# Meeting a Lone Aspartate: A Three-Helix Minibinder on a DNA Ligase Domain

One acidic side chain stands out at this site: a single aspartate, set among tyrosines, a tryptophan and small polar residues. It belongs to the adenylation domain of an NAD-dependent DNA ligase, an enzyme that seals nicks in DNA. The binder is an 87-residue minibinder.

Target sequence: MDEKIKELIGRRRRQILVHSIIYYRLNDNLIPDSTWAAWAVELKQLQDQYPEIAKQCCYAEAYKDFDPSTGYNLPLYDEKAISVAHHLINYRDKKGM

Starting design: SQREQQAQQLLQRLRQKIDALFPELEALIRVESPGRKAAREYLERAEEVYRLVKAAYESVKSPTVRQGLKRLLGKLFVWREEAKAAQ

Structure prediction before any mutation:
């Protein structure tokens, strides 16, 4: 149970951050706004329900005061997340996804 | 509803105005030393769009459209900081 929750929190944080970078910095979008919003609400609920697990997951400091309505306060300059964002855009552009 | 459709159309028109700013911002960021005139011109145009989005956010009642407008305000904020850093 705890490992599954930890995995989900980490995955949602990475997804939300990467897609926020795509939206805010690259002016592109690979998912519907409704998908991003649903992930953001789910992450907020998970963090409220499992606060000790959330402290152990990636990007803990960045998501400590997470506002699920927007993503522009996230660490949009994180180099790993930027690299993933560019990879996803390139993959879409090759139409291999 | 007709009001919701009008609000969605307004949101889409404002997205298009923001999309038109991006090539200017991208050019500004990619140049090693872009000169203050280029950054100033971008910031003036971006401020015009910002006022339109803010006015829409203050007048529209649709929660979904208001969230979309709030995200556009966030995008303009991020781009303003990037353009200022490029000066």
């Amino acid at each position: 149970m705890d490992e599954k929750i930890k995995e989900l929190i980490g995955r949602r944080r990475r997804q939300i951050l990467v897609h926020s970078i795509i939206y805010y910095r690259l002016n592109d979008n690979l998912i519907p706004d409704s998908t991003w919003a649903a992930w953001a609400v789910e992450l907020k609920q998970l963090q409220d329900q499992y606060p000790e697990i959330a402290k152990q997951c990636c990007y803990a400091e960045a998501y400590k005061d997470f506002d699920p309505s927007t993503g522009y306060n996230l660490p949009l300059y994180d180099e790993k997340a930027i690299s993933v964002a560019h990879h996803l855009i390139n993959y879409r552009d090759k139409k291999g996804m | 509803s007709q009001r919701e459709q009008q609000a969605q159309q307004l949101l889409q028109r404002l997205r298009q105005k923001i999309d038109a700013l991006f090539p200017e911002l991208e050019a500004l960021i990619r140049v090693e030393s872009p000169g203050r005139k280029a950054a100033r011109e971008y910031l003036e145009r971006a401020e015009e769009v910002y006022r339109l989005v803010k006015a829409a956010y203050e007048s529209v009642k649709s929660p979904t459209v208001r969230q979309g407008l709030k995200r556009l305000l966030g995008k303009l904020f991020v781009w303003r900081e990037e353009a200022k850093a490029a000066q």

The aspartate is Asp33 of the target. Binder Arg15, on helix 1, forms a salt bridge with it. Nearby on helix 1, binder Asp19 hydrogen-bonds target Asn27, and Phe22 packs against Leu26 and Asn27. Helix 3 supplies the rest: Gln67 and Lys70 reach Ser69, Arg71 lies on Tyr23 and Trp36, Lys75 and Trp79 hydrogen-bond the backbone of Tyr23 and Tyr24, Phe77 meets Tyr72, and Glu82 pairs with Arg25. Helix 2 makes no listed contact.

The structures and the binding effects described here all come from computation, not from experiment, and whether any of these designs really binds is unknown. Each design modifies the running best, which is replaced only when a new design is predicted to do better.

## 1. G74N

The change falls on helix 3 of the binder, where Gly74 has no side chain and only grazes target Tyr24 and Tyr72. Asparagine adds a small polar group there. The design is predicted to destabilize the complex, so Gly74 stays. In the model, Asn74 does pack against both tyrosines, but Lys70 gives up its packing on Thr70. Perhaps the added bulk costs more than its new contacts return.

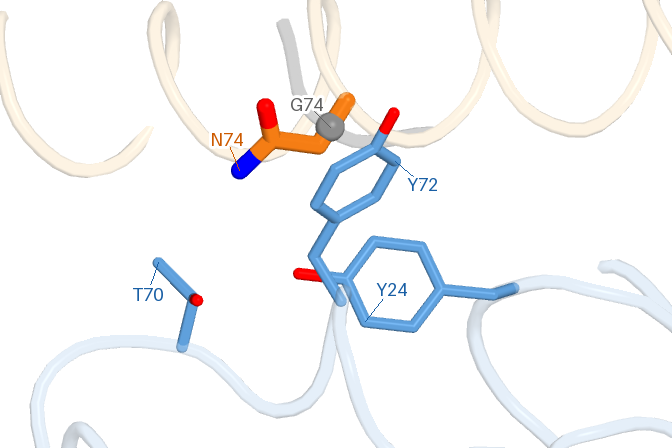
Close-up of G74N, with the old side chain gray, the new one orange and target residues Tyr24, Thr70 and Tyr72 blue. Here and below, any dashes link polar atoms that lie close in one sampled model; a bond that most other predictions lack is treated as absent in the text.

## 2. G68R

Binder Gly68, also on helix 3, has no steady contact with the target. Arginine gives this position a long, positively charged side chain. This design is predicted to stabilize the complex, and it becomes the running best. Arg68 now packs on Asp33 and forms a salt bridge with it, joining Arg15 there. Opposite charge is the likely reason, and since this is the only change, the predicted gain belongs to it.

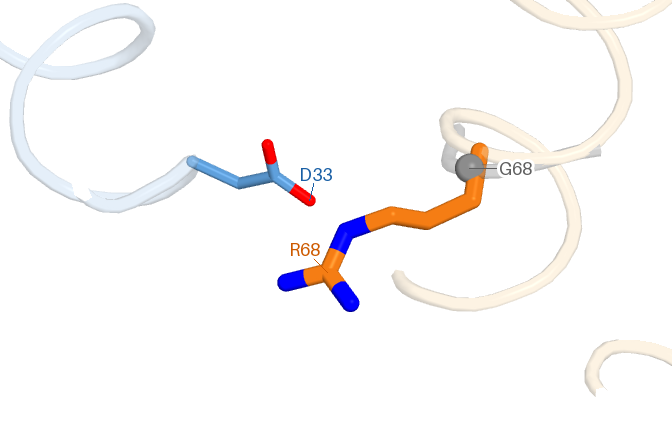
Close-up of G68R beside target residue Asp33.

## 3. F22Y, I29F, R68A, F77M

Four changes come together. On helix 1, Phe22 packs on Leu26 and Asn27, while Ile29 touches nothing steadily. On helix 3, Arg68 holds its salt bridge with Asp33, and Phe77 packs on Tyr72. The complex is predicted to be strongly destabilized, and the running best keeps all four original residues. Tyr22 hydrogen-bonds the backbone of Arg25 but no longer packs on Leu26; Met77 still covers Tyr72, and Phe29 remains without a contact. Ala68 merely brushes Tyr23. Loss of the charge pair with Asp33 probably contributes, though the four effects cannot be separated.

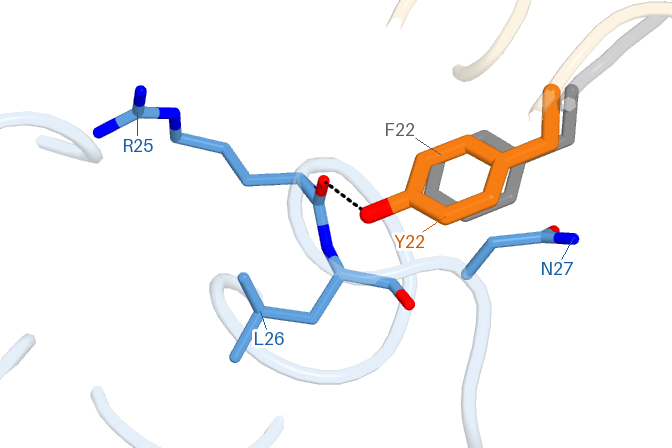
Close-up of F22Y near target residues Arg25, Leu26 and Asn27.

## 4. D19E, F22Y, R68A, W79Y

This design again pairs F22Y with R68A, now alongside two others. Asp19 hydrogen-bonds Asn27, Phe22 packs on Leu26 and Asn27, Arg68 bridges to Asp33, and Trp79 packs on Asn27 while hydrogen-bonding the backbone of Tyr24. Together the changes are predicted to destabilize the complex strongly, and none is kept. The model does not settle on a trustworthy arrangement, so the new contacts cannot be read. Alanine's lack of charge opposite Asp33 may again matter, but the blame cannot be divided.

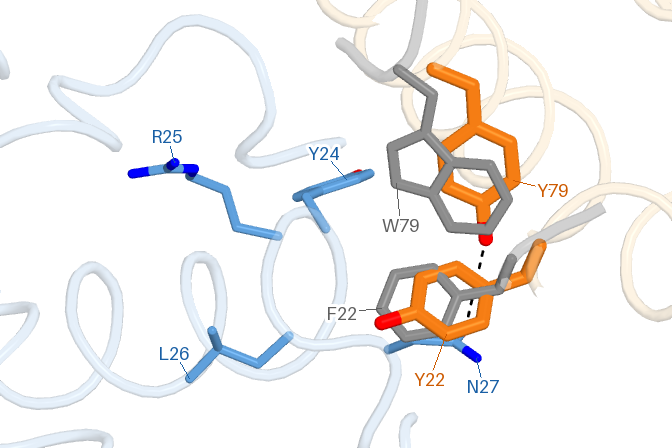
Close-up of F22Y and W79Y near target residues Tyr24, Arg25, Leu26 and Asn27.

## 5. F22V, R71W, V78D, W79F

Here the changes span both contacting helices. Phe22 packs on Leu26 and Asn27; Arg71 on Tyr23 and Trp36; Val78 on Tyr24; and Trp79 packs on Asn27 and hydrogen-bonds the backbone of Tyr24. A large predicted destabilization follows, leaving the running best as it was. No reliable placement emerges for the altered binder. One plausible factor is polarity: phenylalanine at position 79 has no group with which to replace tryptophan's hydrogen bond. The other three changes may weigh as much.

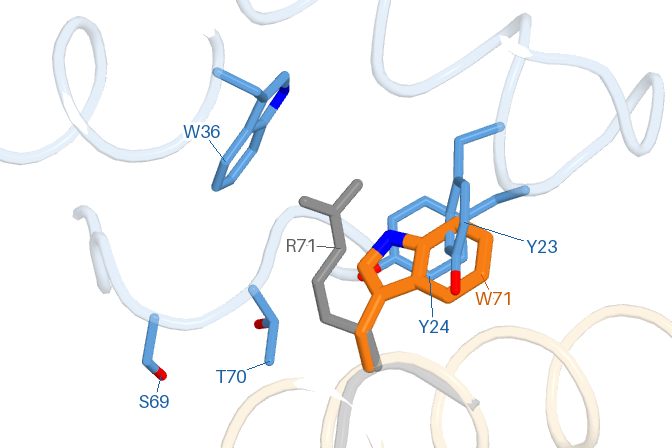
Close-up of R71W, laid onto the earlier design's pose, near target residues Tyr23, Tyr24, Trp36, Ser69 and Thr70.

## 6. F22Y, S59A, Q67F, F77K

F22Y returns in new company. Phe22 packs on Leu26 and Asn27, Ser59 on helix 2 touches nothing steadily, Gln67 hydrogen-bonds the backbone of Ser69, and Phe77 packs on Tyr72. The set is predicted to stabilize the complex, and all four changes are carried forward. Tyr22 keeps the packing and adds a hydrogen bond to the backbone of Leu26. Phe67 trades its polar contact for packing on Asp33, Trp36 and Ala37, and Lys77 both packs on and hydrogen-bonds Tyr72. Arg68 and Lys70 each lose some packing. Added aromatic and polar contact may explain the gain, but no single change can claim it.

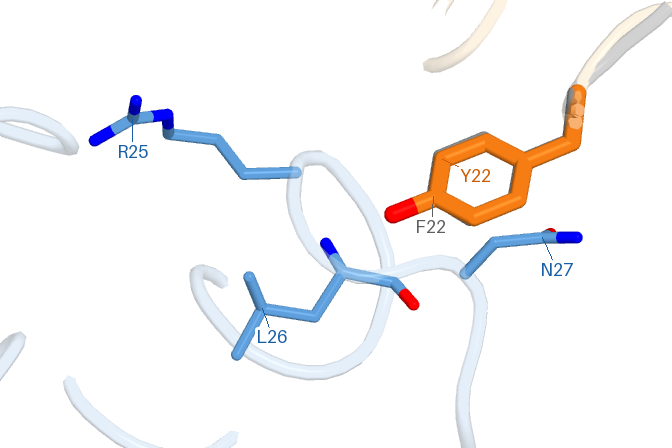
Close-up of F22Y near target residues Arg25, Leu26 and Asn27.

## 7. R71L

A single change tests the middle of helix 3. In the running best, Arg71 packs on Tyr23 and forms a salt bridge with Asp33. Leucine is predicted to destabilize the complex strongly, so arginine remains. Leu71 still packs on Tyr23, and Lys70 regains contact with Thr70, yet the salt bridge is gone. The likely cause is the missing positive charge, which an oily side chain cannot supply.

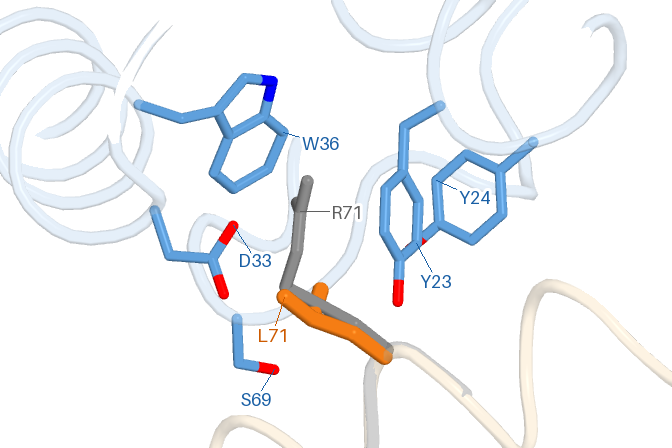
Close-up of R71L near target residues Tyr23, Tyr24, Asp33, Trp36 and Ser69.

## 8. Y22W, K70I, L72V, E82D

Tyr22 packs on Leu26 and Asn27 and hydrogen-bonds the Leu26 backbone. Lys70 packs on and hydrogen-bonds Ser69, Leu72 only skims Tyr23, and Glu82 pairs with Arg25 and hydrogen-bonds Tyr77. With all four altered, the complex is predicted to be far less stable, and the running best stands. The computed pose is too uncertain to show what the new residues do. Isoleucine cannot hydrogen-bond Ser69 through its side chain, which may be part of the loss; the share of each change is unknown.

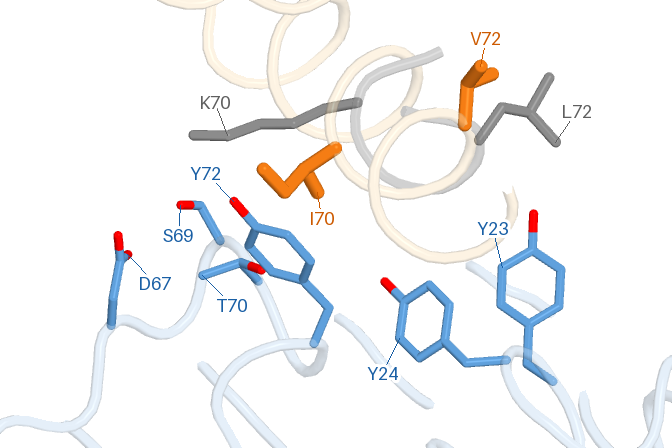
Close-up of K70I and L72V near target residues Tyr23, Tyr24, Asp67, Ser69, Thr70 and Tyr72.

## 9. E26Q, A39I, Y42F

These changes lie away from the listed contacts: Glu26 on helix 1, and Ala39 and Tyr42 on helix 2. None steadily touches the target. The design is nevertheless predicted to stabilize the complex, and it becomes the running best with all three changes. The new Gln26, Ile39 and Phe42 make no steady contact either, so the interface does not explain the improvement.

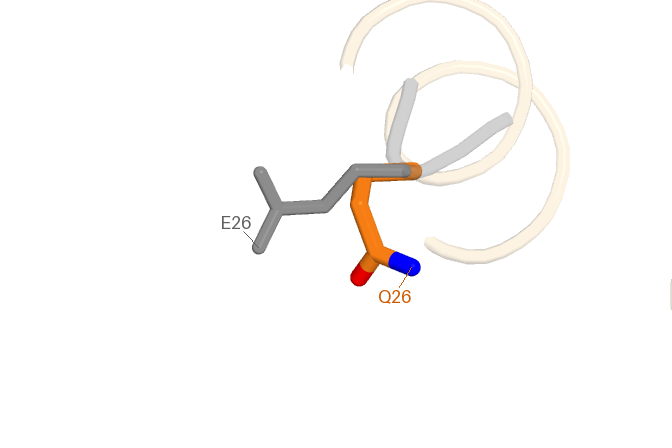
Close-up of E26Q, where no target residue is close enough to be drawn.

## 10. L21A, Y22R, R68T, W79Y

Leu21 has no steady contact with the target. Tyr22 packs on Leu26 and Asn27 and hydrogen-bonds the Leu26 backbone, Arg68 bridges to Asp33, and Trp79 packs on Asn27 and hydrogen-bonds the Tyr24 backbone. The combined changes are predicted to destabilize the complex strongly and are dropped. Arg22 hydrogen-bonds the backbone of Tyr24 and Arg25 but leaves Leu26. Thr68 keeps only a hydrogen bond to Asp33, Tyr79 makes slight contact, and Asp19 loses Asn27. Weaker pairing with Asp33 and lost aromatic packing could both contribute.

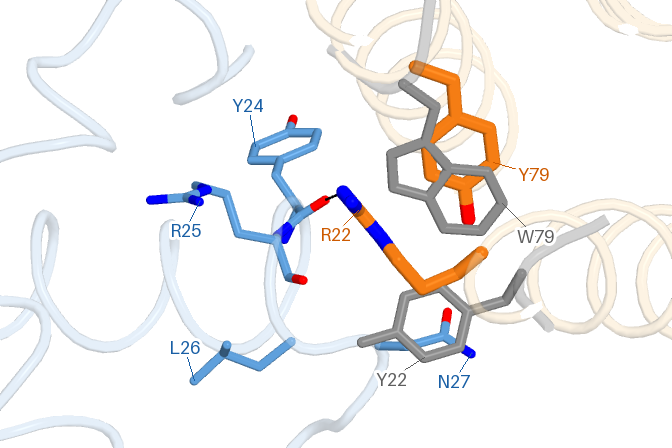
Close-up of Y22R and W79Y near target residues Tyr24, Arg25, Leu26 and Asn27.

## 11. R71D

Position 71 is altered alone once more. Arg71 packs on Tyr23 and Trp36 and forms a salt bridge with Asp33; aspartate reverses its charge. The complex is predicted to be strongly destabilized, and Arg71 is retained. Asp71 still packs on Tyr23, but Phe67 withdraws from Trp36 and Ala37, and Lys70 loses its hydrogen bond to Ser69. Val78 gains packing on Tyr72. Two negative charges facing each other are the probable problem.

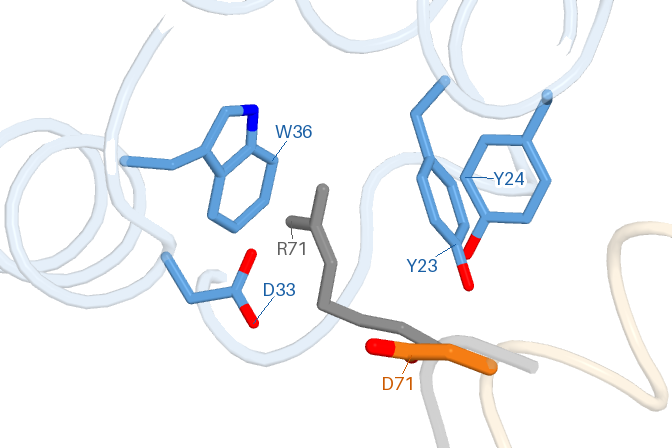
Close-up of R71D near target residues Tyr23, Tyr24, Asp33 and Trp36.

## 12. Y22T

On helix 1, Tyr22 packs on Leu26 and Asn27 and hydrogen-bonds the backbone of Leu26. Threonine keeps a hydroxyl group but removes the aromatic ring. Made alone, this change is predicted to destabilize the complex strongly, so Tyr22 stays. Thr22 hydrogen-bonds Asn27 but packs on neither neighbor, while Asp19 loses Asn27 and Glu82 loses Tyr77. The missing ring is the likeliest reason.

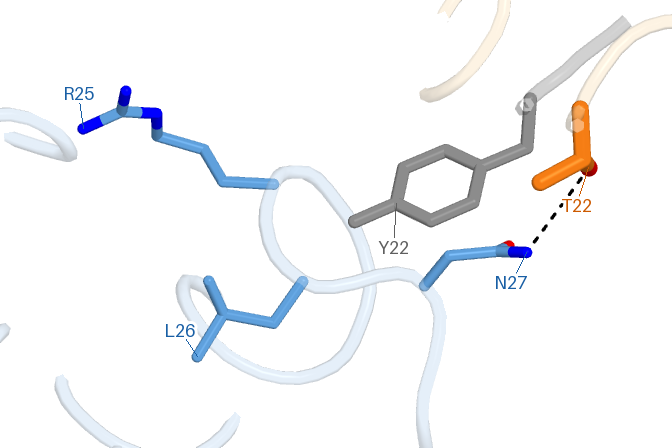
Close-up of Y22T near target residues Arg25, Leu26 and Asn27.

## 13. D19G, Y22F, E82G

Asp19 hydrogen-bonds Asn27. Tyr22 packs on Leu26 and Asn27 and hydrogen-bonds the Leu26 backbone. Glu82 pairs with Arg25, and also packs on and hydrogen-bonds Tyr77. The three changes are predicted to destabilize the complex, and the running best is unchanged. Phe22 preserves the packing without the hydrogen bond, while both glycines lose steady contact; Lys70 gains packing on Thr70. Removing polar and charged partners probably hurts, although the design does not show which loss matters most.

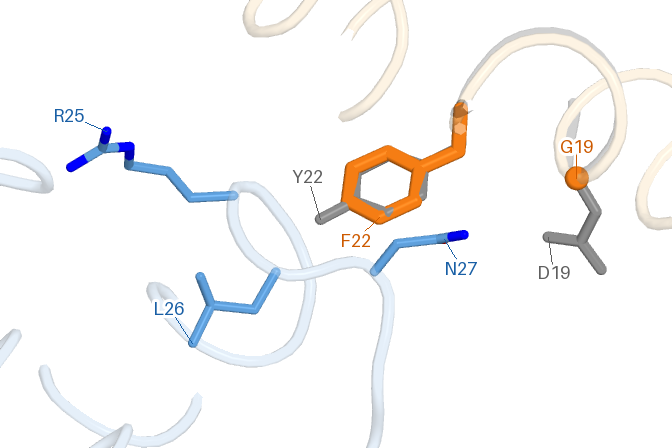
Close-up of Y22F and D19G near target residues Arg25, Leu26 and Asn27.

## 14. K75R, K77R, V78I, E82P

All four changes sit on helix 3. Lys75 hydrogen-bonds Asn27 and the Tyr23 backbone and packs on Tyr23 and Tyr24. Lys77 packs on and hydrogen-bonds Tyr72, Val78 lightly meets several residues around Tyr72, and Glu82 engages Arg25 and Tyr77. A strong destabilization of the complex is predicted, and the changes are set aside. The modelled pose is not dependable enough to assign contacts. Proline fits poorly within a helix and cannot pair with Arg25, a reasonable suspect that remains unisolated.

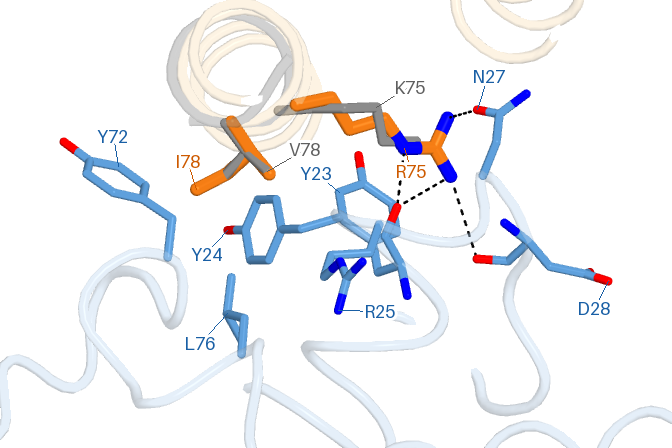
Close-up of K75R and V78I near target residues Tyr23, Tyr24, Arg25, Asn27, Asp28, Tyr72 and Leu76.

## 15. R68I, R71E, K77M, W79Q

Arg68 and Arg71 both form salt bridges with Asp33, and Arg71 also packs on Tyr23 and Trp36. Lys77 packs on and hydrogen-bonds Tyr72; Trp79 packs on Asn27 and hydrogen-bonds the Tyr24 backbone. Replacing all four is predicted to destabilize the complex strongly, so the running best keeps them. The model offers no firm view of the new interface. Removing one positive charge near Asp33 and reversing another is a likely contributor, alongside the other two changes.

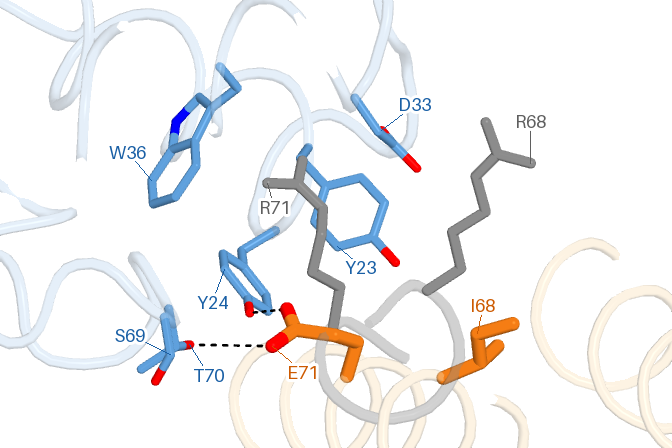
Close-up of R71E and R68I near target residues Tyr23, Tyr24, Asp33, Trp36, Ser69 and Thr70.

## 16. F67K, R71F, V78W

Phe67 packs on Asp33, Trp36 and Ala37. Arg71 packs on Tyr23 and Trp36 and bridges to Asp33, while Val78 lightly touches the region around Tyr72. This design is predicted to destabilize the complex strongly, and it is not adopted. Phe71 packs on Tyr23, Tyr24, Trp36, Ser69 and Thr70, and Trp78 packs widely and hydrogen-bonds the Tyr72 backbone. Lys67, however, makes little contact, and Glu82 loses Tyr77. More aromatic surface apparently does not make up for the missing salt bridge at position 71, though the changes remain entangled.

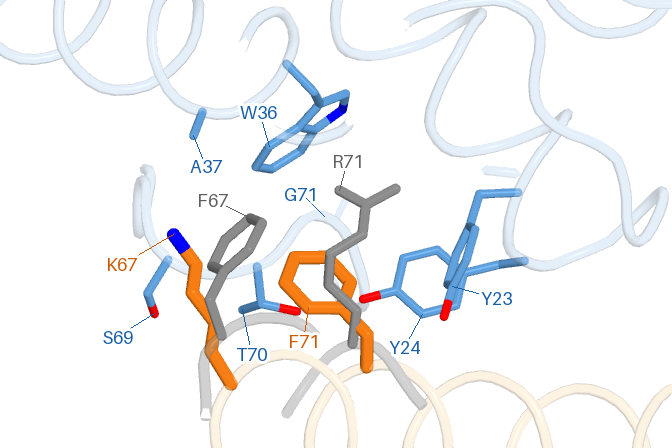
Close-up of R71F and F67K near target residues Tyr23, Tyr24, Trp36, Ala37, Ser69, Thr70 and Gly71.

## 17. K70R, R71N, E82N

Lys70 packs on and hydrogen-bonds Ser69. Arg71 packs on Tyr23 and Trp36 and bridges to Asp33, and Glu82 bridges to Arg25 while contacting Tyr77. The trio is predicted to destabilize the complex strongly, and the running best holds. Arg70 keeps a hydrogen bond to Ser69 and adds one to its backbone. Asn71 retains only Tyr23, and Asn82 only its hydrogen bond to Tyr77. Phe67 loses Trp36 and Ala37, Lys77 loses its hydrogen bond to Tyr72, and Val78 gains packing there. Two neutral residues replacing charged ones, and so two lost salt bridges, offer the simplest explanation.

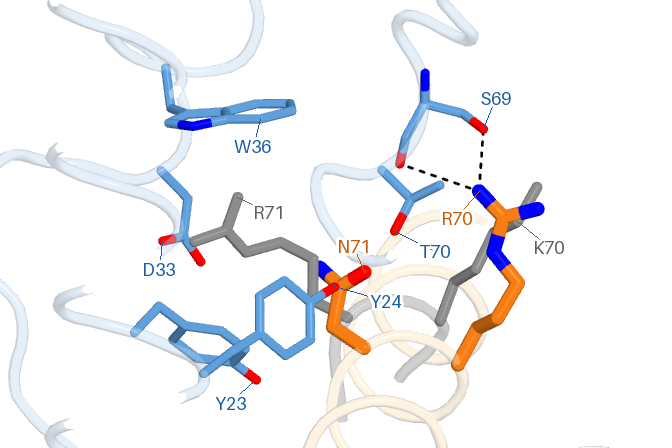
Close-up of R71N and K70R near target residues Tyr23, Tyr24, Asp33, Trp36, Ser69 and Thr70.

## The best design

The overall best is the design from section 9. It carries G68R, then F22Y, S59A, Q67F and F77K, then E26Q, A39I and Y42F, and it is predicted to form a far more stable complex than the starting design.

Final design: SQREQQAQQLLQRLRQKIDALYPELQALIRVESPGRKAIREFLERAEEVYRLVKAAYEAVKSPTVRFRLKRLLGKLKVWREEAKAAQ

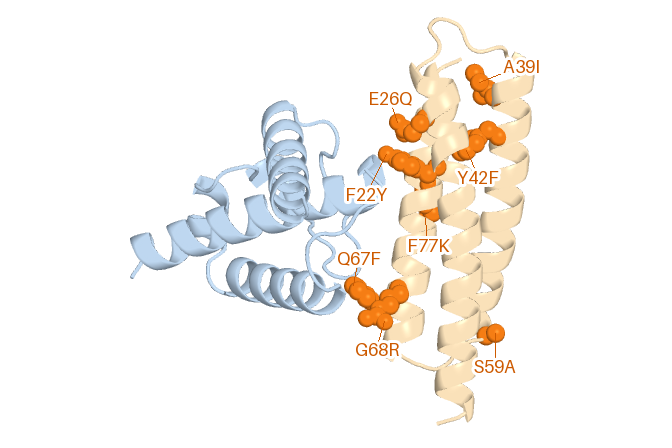
The whole final complex, with the target pale blue, the binder pale orange and the side chains that differ from the start shown as orange spheres.

## What this target wants from a binder

The predictions favor positive charge around target Asp33. Binder position 71 gives the clearest lesson: leucine and aspartate each fail alone, and every other replacement there falls in a strongly destabilized design. Arginine provides both charge and packing on Tyr23 and Trp36; lysine is untested. Arginine at position 68 helps on its own, and designs that remove it do poorly, always with other changes present.

At position 22, the predictions favor an aromatic ring over Leu26 and Asn27. Threonine alone is strongly unfavorable. Tyrosine adds a backbone hydrogen bond in the best design, but its advantage over phenylalanine is not isolated, and tryptophan appears only in a poor combination.

Other preferences are more tentative. Phe67 suits the Trp36 and Ala37 surface, and Lys77 suits Tyr72, but both arrive in a group. Trp79, Lys75, Lys70, Asp19 and Glu82 supply polar or charged contacts worth keeping, since designs that alter them are predicted to be worse, though never through one of those changes alone. Gly74 is best left small, at least compared with asparagine.

What to avoid is neutral or acidic chemistry at position 71, loss of the ring at position 22, and the assumption that more contact always means a better complex. Changes away from the interface can also matter, even when the contacts do not say why.